Designing a nanobody against a MarR family regulator

A mostly helical protein surface that mixes acidic side chains, histidines and nonpolar patches poses a chemical problem: a binder must cover the greasy parts without stranding the polar groups between them. Such is the site on our target, a MarR family transcriptional regulator from Alphaproteobacteria.

Target sequence: MSEPPVDTLQFPAHLIRRLHQISVALFADHMARNDIDLTPVQFAAIEAVAHEPGVDQATIAARIAYDRATLGKVIDRLEAKALIQRDVSTTDRRARVVTLTDSGHSLLRRALPIVEELQADILTGLTPAEQVQMTSLLTKATQVGDRLRRAPHRAPAAPLKDD

Starting nanobody: EVQLVESGGGLVQAGGFLRLSCELRGSTFKNIYVAWFRQAPGKEREFVAGMYIYPYYAEFVKGRFTISRDNAKSTVYLQMSSLKPEDTAIYFCARRDFLGKWKNSEFYQYWGRGTQVTVSS

Structure prediction before any mutation:
């Protein structure tokens, strides 16, 4: 008896890619229907700044999992939209710190409840309990994966092979 | 372990005020979503007010309640004023770790035991 062929459409990587495509499409649709001019990364950036006003760009990049150069372009765009303002750090003249403008706060106040509801819409096929569980599992997977990626000297091959 | 401890409930006259407190223990207070729900006898639990970055209120609040937070004390407050007999209920503090339908109690993983608010006419 031969084994059934492998169906790559069931691989986690493929399913994650499809779910990401759904997420991006719903975000764009919800923003457009509400006349909000934000991309997902722009939203993530202004949300991070609102949590800790006056943080530098490196801290924002780390929080939203973007490299520093890519985030710099996002911050430039947000400043051009008058949603953020950038100042020189009082403790390090070479560092730039960011805060939201009144317009930035007004836009985030409108966008945040829309994005919150959007999360449930991305996962519409799941019950509320399943959505909480899936979000918990995705959080765990990304946190572990991020630590492994940032710490190459800790490659798990040696300790995991003892079993 | 995450724990939520409510306090500040009691008996007040109509038109009076109360301040409810919810102390969060056992985890970081930053970047969490905290809400107040209430449940009157024979009714379903309903959203009252919530806070992440900004406060959000149920329509029946109509400016009478204010939610706020004190990060140093890991505490969320519900300042209630112009209280009406219809506000009589057990008030619960709730926390969720993930975004979702923020008025839907099923998205909240941690709950306090509740504090009774009774408004006499």
């Amino acid at each position: 008896m031969s084994e059934p062929p492998v169906d790559t459409l069931q691989f986690p990587a493929h399913l994650i890619r499809r779910l990401h495509q759904i997420s991006v499409a719903l975000f764009a649709d919800h923003m457009a229907r509400n006349d909000i001019d934000l991309t997902p990364v722009q939203f993530a950036a202004i949300e991070a700044v609102a949590h800790e006003p006056g943080v530098d760009q490196a801290t924002i990049a780390a929080r939203i999992a973007y490299d520093r150069a890519t985030l710099g372009k996002v911050i430039d765009r947000l400043e051009a939209k008058a949603l953020i303002q950038r100042d020189v750090s009082t403790t390090d003249r070479r560092a730039r710190v960011v805060t939201l403008t009144d317009s930035g706060h007004s836009l985030l106040r409108r966008a945040l409840p829309i994005v919150e509801e959007l999360q449930a819409d991305i996962l519409t096929g799941l019950t509320p309990a399943e959505q909480v569980q899936m979000t918990s599992l995705l959080t765990k997977a990304t946190q572990v994966g991020d630590r492994l990626r940032r710490a190459p000297h800790r490659a798990p091959a040696a300790p995991l092979k003892d079993d | 372990e995450v724990q939520l401890v409510e306090s500040g409930g009691g008996l007040v006259q109509a038109g009076g005020f109360l301040r409810l407190s919810c102390e969060l223990r056992g985890s970081t207070f930053k970047n969490i979503y905290v809400a107040w729900f209430r449940q009157a006898p024979g009714k379903e639990r309903e959203f009252v007010a919530g806070m992440y970055i900004y406060p959000y209120y149920a329509e029946f609040v109509k400016g009478r309640f204010t939610i706020s937070r004190d990060n140093a004390k890991s505490t969320v407050y519900l300042q209630m004023s112009s209280l009406k007999p219809e506000d009589t209920a057990i008030y619960f503090c709730a926390r969720r770790d993930f975004l979702g339908k923020w008025k839907n109690s099923e998205f909240y993983q941690y709950w306090g035991r509740g504090t009774q608010v009774t408004v006499s006419s």

Every structure and outcome here is a computed prediction, untested by experiment. Residues are numbered sequentially along each chain, without an antibody numbering scheme. Substitutions are always in the nanobody, and each mutant is made from and compared with the parent, the best design up to that point.

Mutant 1. With phenylalanine in place of Leu99 and tyrosine in place of Phe107, both in CDR3, predicted affinity stands about level with the parent's. Phe99 keeps the target's Gln119 but trades Glu116 for Ala120 and Thr135. Tyr107 still lies against the target's Pro128 and Gln131, and adds a hydrogen bond to the latter. These new contacts bring no evident net gain, and the parent stays.

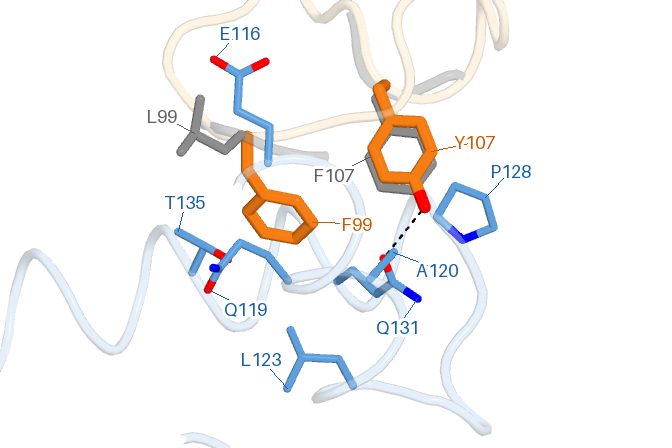
Phe99 and Tyr107 near the target's Gln119, Pro128 and Gln131, with old side chains gray, new ones orange and target residues blue. Throughout, dashed lines are the polar contacts of just the one model drawn; a bond that most other predictions lack is treated as absent in the text.

Mutant 2. Arginine in place of Tyr54 (CDR2) and lysine in place of Arg96 (CDR3) give far inferior predicted binding. In the parent, Tyr54 hydrogen-bonds to the target's His105 and rests on Leu108 and Arg109, while Arg96 forms a salt bridge with the target's Glu116. The mutant cannot be placed reliably, so its contacts are unknown. Arg54 might be repelled by the target's Arg109, and the shorter lysine might miss Glu116.

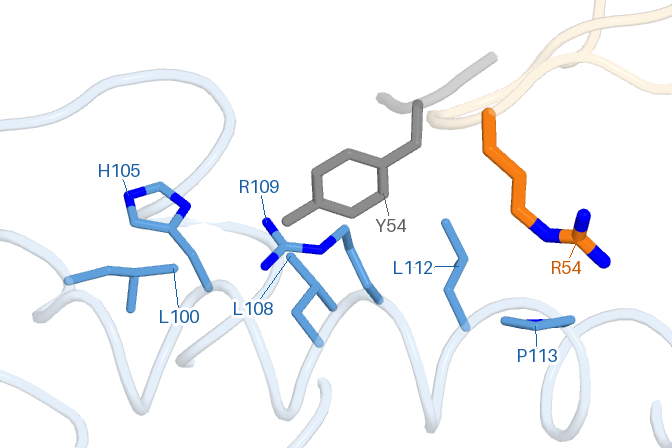
Arginine in place of Tyr54, with the target's His105, Leu108 and Arg109.

Mutant 3. For serine in place of Gly100 (CDR3) and tyrosine in place of Phe107, the model expects binding to hold. Like the glycine, Ser100 only grazes the target's Glu116. Tyr107 again hydrogen-bonds to the target's Gln131, which apparently adds too little to displace the parent.

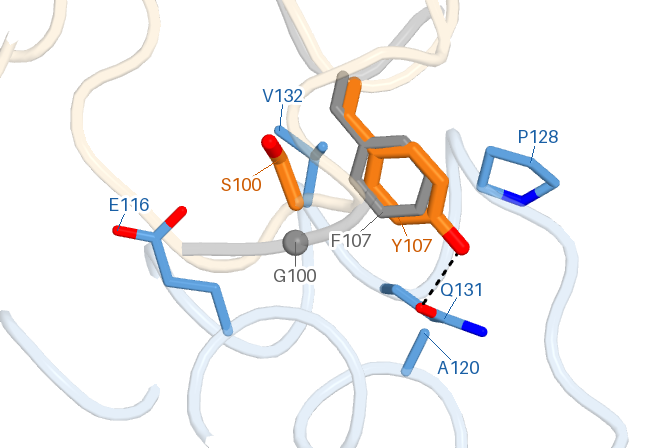
Ser100 and Tyr107, with the target's Glu116, Pro128 and Gln131.

Mutant 4. After threonine in place of Tyr56 (CDR2) and asparagine in place of Gly100, predicted affinity falls below the parent's. Tyr56 normally leans on the target's Pro113, and Gly100 skims Glu116 and Glu117. Threonine may offer too little surface, or asparagine may disturb the loop, but with no dependable model of this complex the cause stays open.

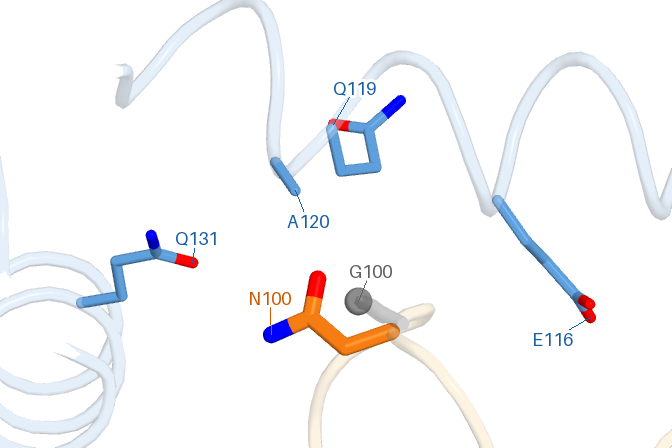
Asparagine in place of Gly100, with the target's Glu116, Gln119 and Ala120.

Mutant 5. Phenylalanine in place of Ile53, lysine in place of Tyr54 and arginine in place of Tyr56 leave computed binding far inferior. No trustworthy arrangement emerges. In the parent, these CDR2 residues cover the target's Ala50, His51, Leu108, Leu112 and Pro113, a largely nonpolar stretch beside Arg109. Two added positive charges plausibly suit it poorly, though the larger residue at 53 could also clash.

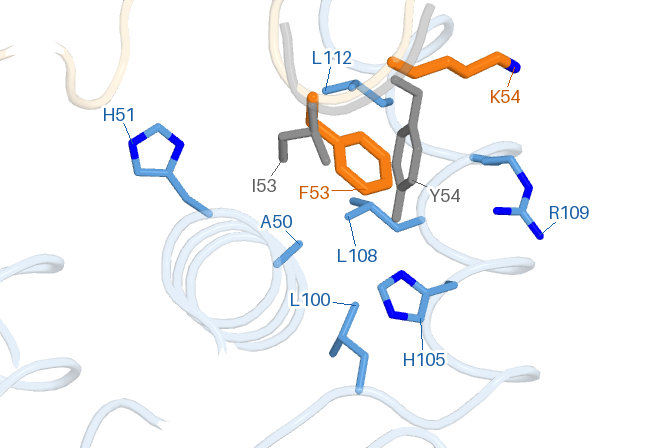
Phe53 and Lys54, with the target's Ala50, His51, His105, Arg109 and Leu112.

Mutant 6. For glycine in place of Ile32 (CDR1) and arginines in place of Lys101 and Trp102 (CDR3), the model expects binding to rise. Lys101 pairs only with the target's Asp121, whereas Arg101 bridges both Glu117 and Asp121 and still touches Ala120. Where tryptophan merely lies against the target's Glu116 and Glu117, Arg102 forms a salt bridge with Glu116 and contacts Pro113, which the binder's Tyr56 leaves. Charge complementarity is a likely explanation, although position 32, which makes no lasting contact, could act indirectly. This mutant becomes the parent.

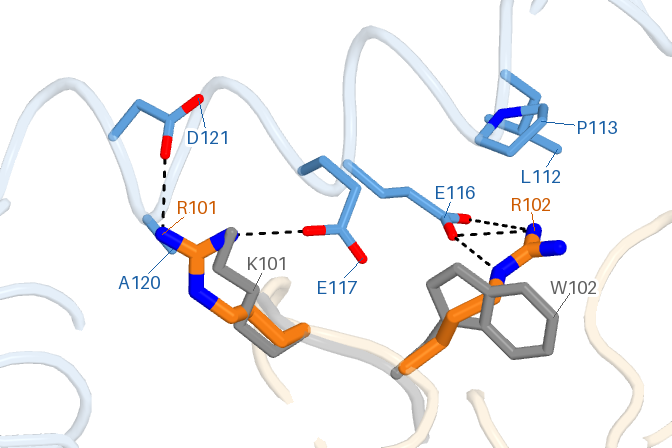
Arg101 and Arg102, with the target's Pro113, Glu116, Glu117 and Asp121.

Mutant 7. With isoleucine in place of Tyr33 (CDR1) and alanine in place of Gly100, modelled affinity stands below the parent's. Position 33 hardly meets the target either way, while Ala100 gains contact with the target's Gln119 and Ala120. However, Arg101 loses its salt bridge to the target's Asp121, Arg102 leaves Pro113, and Leu99 leaves Gln119. These losses along CDR3 may outweigh the gains, and the parent is kept.

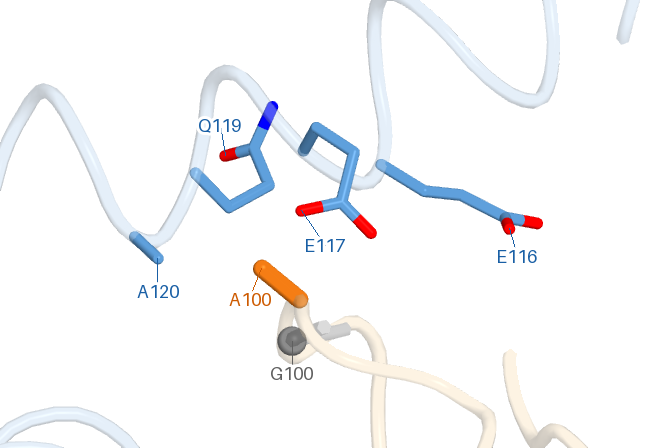
Alanine in place of Gly100, with the target's Gln119 and Ala120.

Mutant 8. Set against the parent, the mutant with arginine in place of Tyr54 and tyrosine in place of Phe98 (CDR3) is predicted to bind far worse. The parent's Phe98 lies on the target's Thr135 and Ser136, and whether a hydroxyl fits there is unknown, since the mutant has no credible placement. All three mutants so far with a basic residue at 54 fare very badly, which casts suspicion on that change without isolating it.

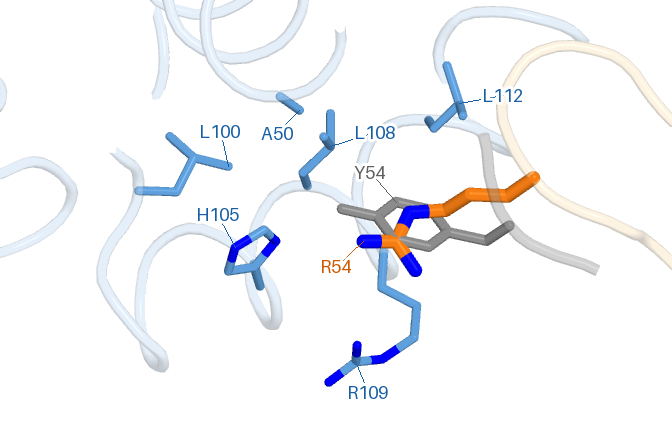
Arginine in place of Tyr54, with the target's His105, Arg109 and Leu112.

Mutant 9. For tyrosines in place of Leu99 and Phe107, binding is expected to hold. Tyr99 keeps the target's Glu116 and Gln119, reaches Leu112 and hydrogen-bonds to Glu47, while Tyr107 bonds to Gln131. In CDR1, Lys30 gains links to the target's His51 and Glu52 as Asn31 loses its backbone bond to His51. The contacts do not explain why these additions bring no benefit, and the parent is unchanged.

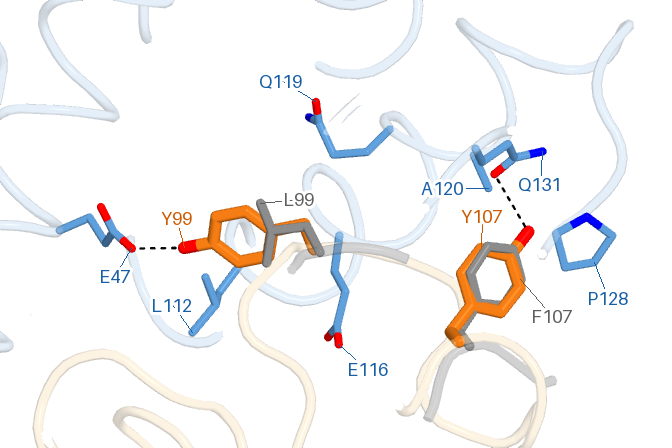
Tyr99 and Tyr107, with the target's Glu47, Leu112, Gln119 and Gln131.

Mutant 10. With proline in place of Tyr33 and tyrosine in place of Phe107, predicted affinity stands above the parent's. Tyr107 makes its familiar bond to the target's Gln131, and Phe98 picks up Gln119, though Leu99 largely withdraws and Asn31 loses its backbone bond. Pro33 has no persistent target contact. Since three earlier mutants carry Tyr107 without gain, proline may help by shaping the binder, but the contacts cannot confirm this. Both substitutions are carried forward.

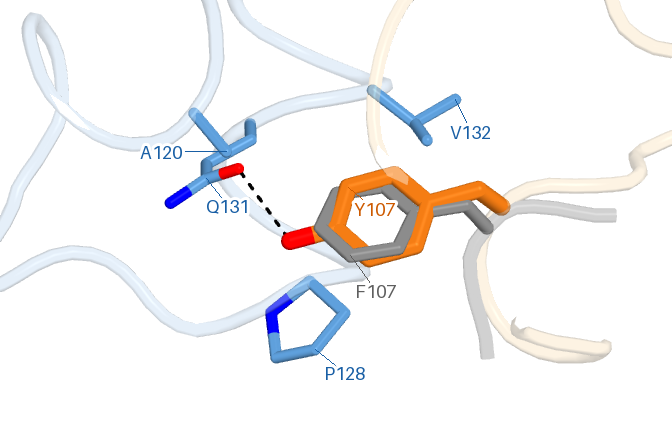
Tyrosine in place of Phe107, with the target's Pro128 and Gln131.

Mutant 11. Glutamate in place of Pro55 (CDR2) and phenylalanine in place of Gly100 give far superior computed binding. Where glycine scarcely reaches the surface, Phe100 nestles among the target's Gln119, Ala120, Leu123, Gln131 and Thr135. The ring seems to fill a hollow that serine, asparagine and alanine would be too small to span. Glu55 only brushes the target's Arg109, though the opposite charges may help, and Asn31 regains its backbone bond to the target's His51. This is the new parent.

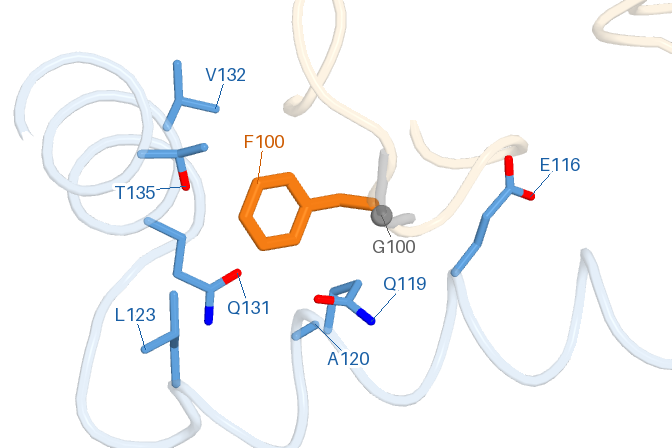
Phenylalanine in place of Gly100, with the target's Gln119, Ala120, Leu123, Gln131 and Thr135.

Mutant 12. For phenylalanine in place of Ile53, lysine in place of Arg96 and glycine in place of Tyr107, the model expects binding to fall sharply. The parent's Ile53 fits among the target's Ala50, His51, Leu108 and Leu112, where a ring might be crowded. Lysine puts the bridge to the target's Glu116 at risk, and glycine removes the ring covering Pro128 and Gln131. The mutant's position is too uncertain to tell which matters most.

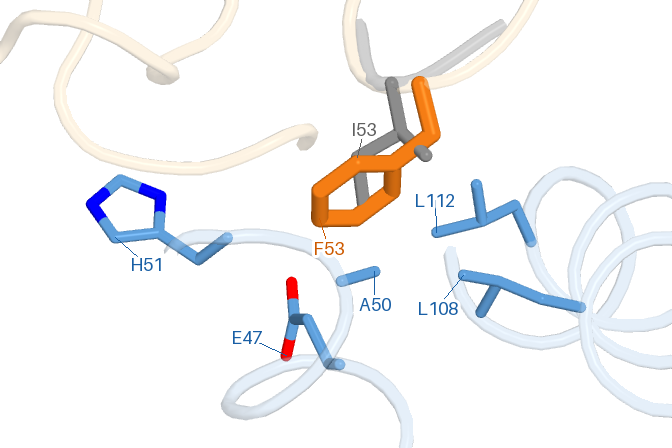
Phenylalanine in place of Ile53, with the target's Ala50, His51, Leu108 and Leu112.

Mutant 13. After glycine in place of Phe100 and proline in place of Arg102, predicted affinity stands far below the parent's. Gly100 gives up the ring's contacts and merely skirts the target's Glu116 and Gln119. Pro102 still touches Glu116 but loses the salt bridge and the contact with the target's Pro113. This fits an important role for Phe100, though the lost charge may share the blame.

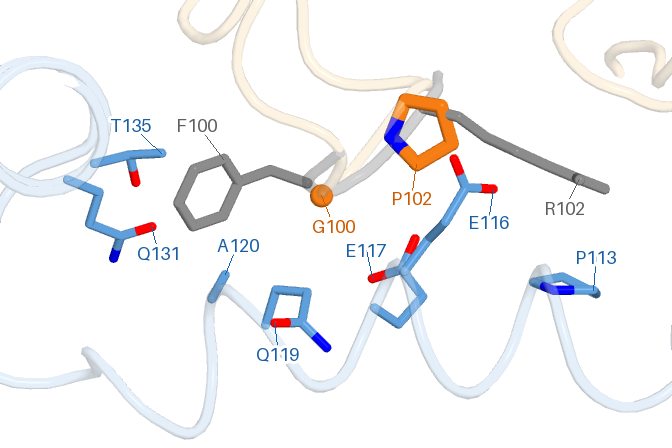
Gly100 and Pro102, with the target's Pro113, Glu116, Gln119 and Thr135.

Mutant 14. With aspartate in place of Asn31 (CDR1) and alanine in place of Tyr52 (CDR2), modelled binding is far inferior. In the parent, both residues contact the target's His51, and Tyr52 also hydrogen-bonds to Glu47 and covers Leu112. The mutant yields no reliable complex. Alanine probably leaves a gap, and aspartate brings negative charge toward an already acidic region.

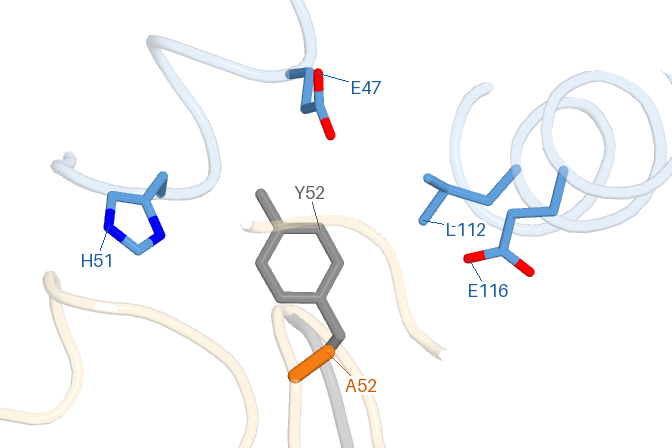
Alanine in place of Tyr52, with the target's Glu47, His51 and Leu112.

Mutant 15. For valine in place of Ile53, lysine in place of Arg96 and glycine in place of Leu99, binding is expected to fall steeply. The binder shifts on the target. Val53 keeps the target's Ala50 and His51 but loses Leu108 and Leu112, Lys96 no longer holds Glu116, and Tyr52 loses its bond to Glu47. Position 99 is marginal before and after. The shorter side chains may loosen the fit together, and the parent stays.

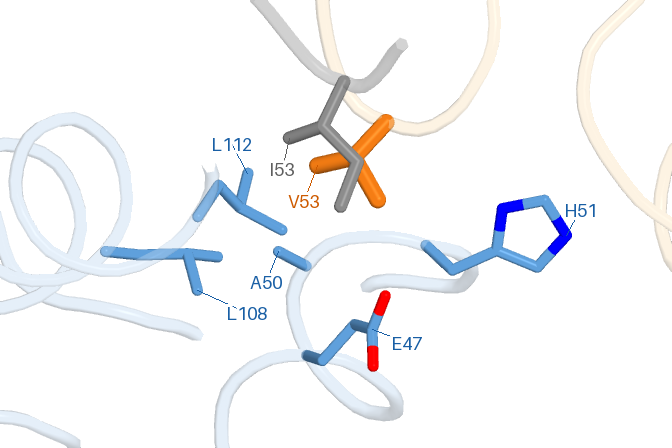
Valine in place of Ile53, with the target's Ala50, His51, Leu108 and Leu112.

The best design overall is mutant 11, whose confidently modelled interface is predicted to bind far better than the starting one. It carries Gly32, Pro33, Glu55, Phe100, Arg101, Arg102 and Tyr107.

Final nanobody: EVQLVESGGGLVQAGGFLRLSCELRGSTFKNGPVAWFRQAPGKEREFVAGMYIYEYYAEFVKGRFTISRDNAKSTVYLQMSSLKPEDTAIYFCARRDFLFRRKNSEYYQYWGRGTQVTVSS

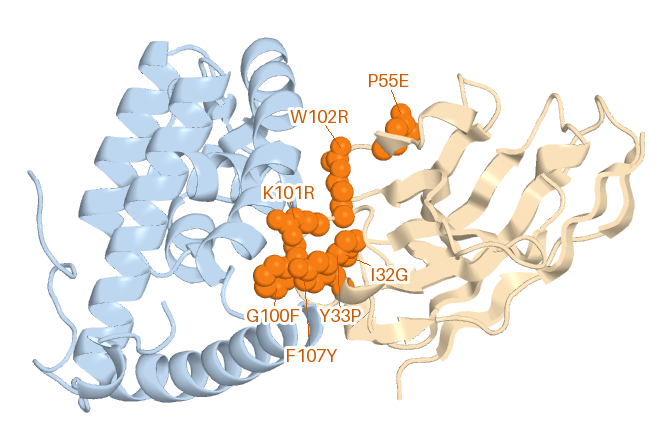
The final complex, with the target pale blue, the binder pale orange and side chains that differ from the start as orange spheres.

The predictions favor a binder that matches this target patch by patch. Near the target's His51, His105 and Leu112, they favor the binder's Asn31, a medium-sized aliphatic residue at 53, and tyrosines at 52 and 54 that both cover surface and form hydrogen bonds. Facing the target's acidic Glu116, Glu117 and Asp121, they favor arginines at binder positions 96, 101 and 102. Over the target's stretch from Gln119 to Ser136, they favor aromatic rings at 98, 107 and especially 100. The binder's Glu106 and Gln109 complete that edge, and position 99 tolerates aromatic replacements.

They disfavor designs with a basic residue at 54, lysine at 96, a larger or smaller residue at 53, or a ring stripped from 52, 100 or 107. Because every substitution comes with others, these preferences remain inferences, and an extra hydrogen bond is no guarantee of better predicted binding.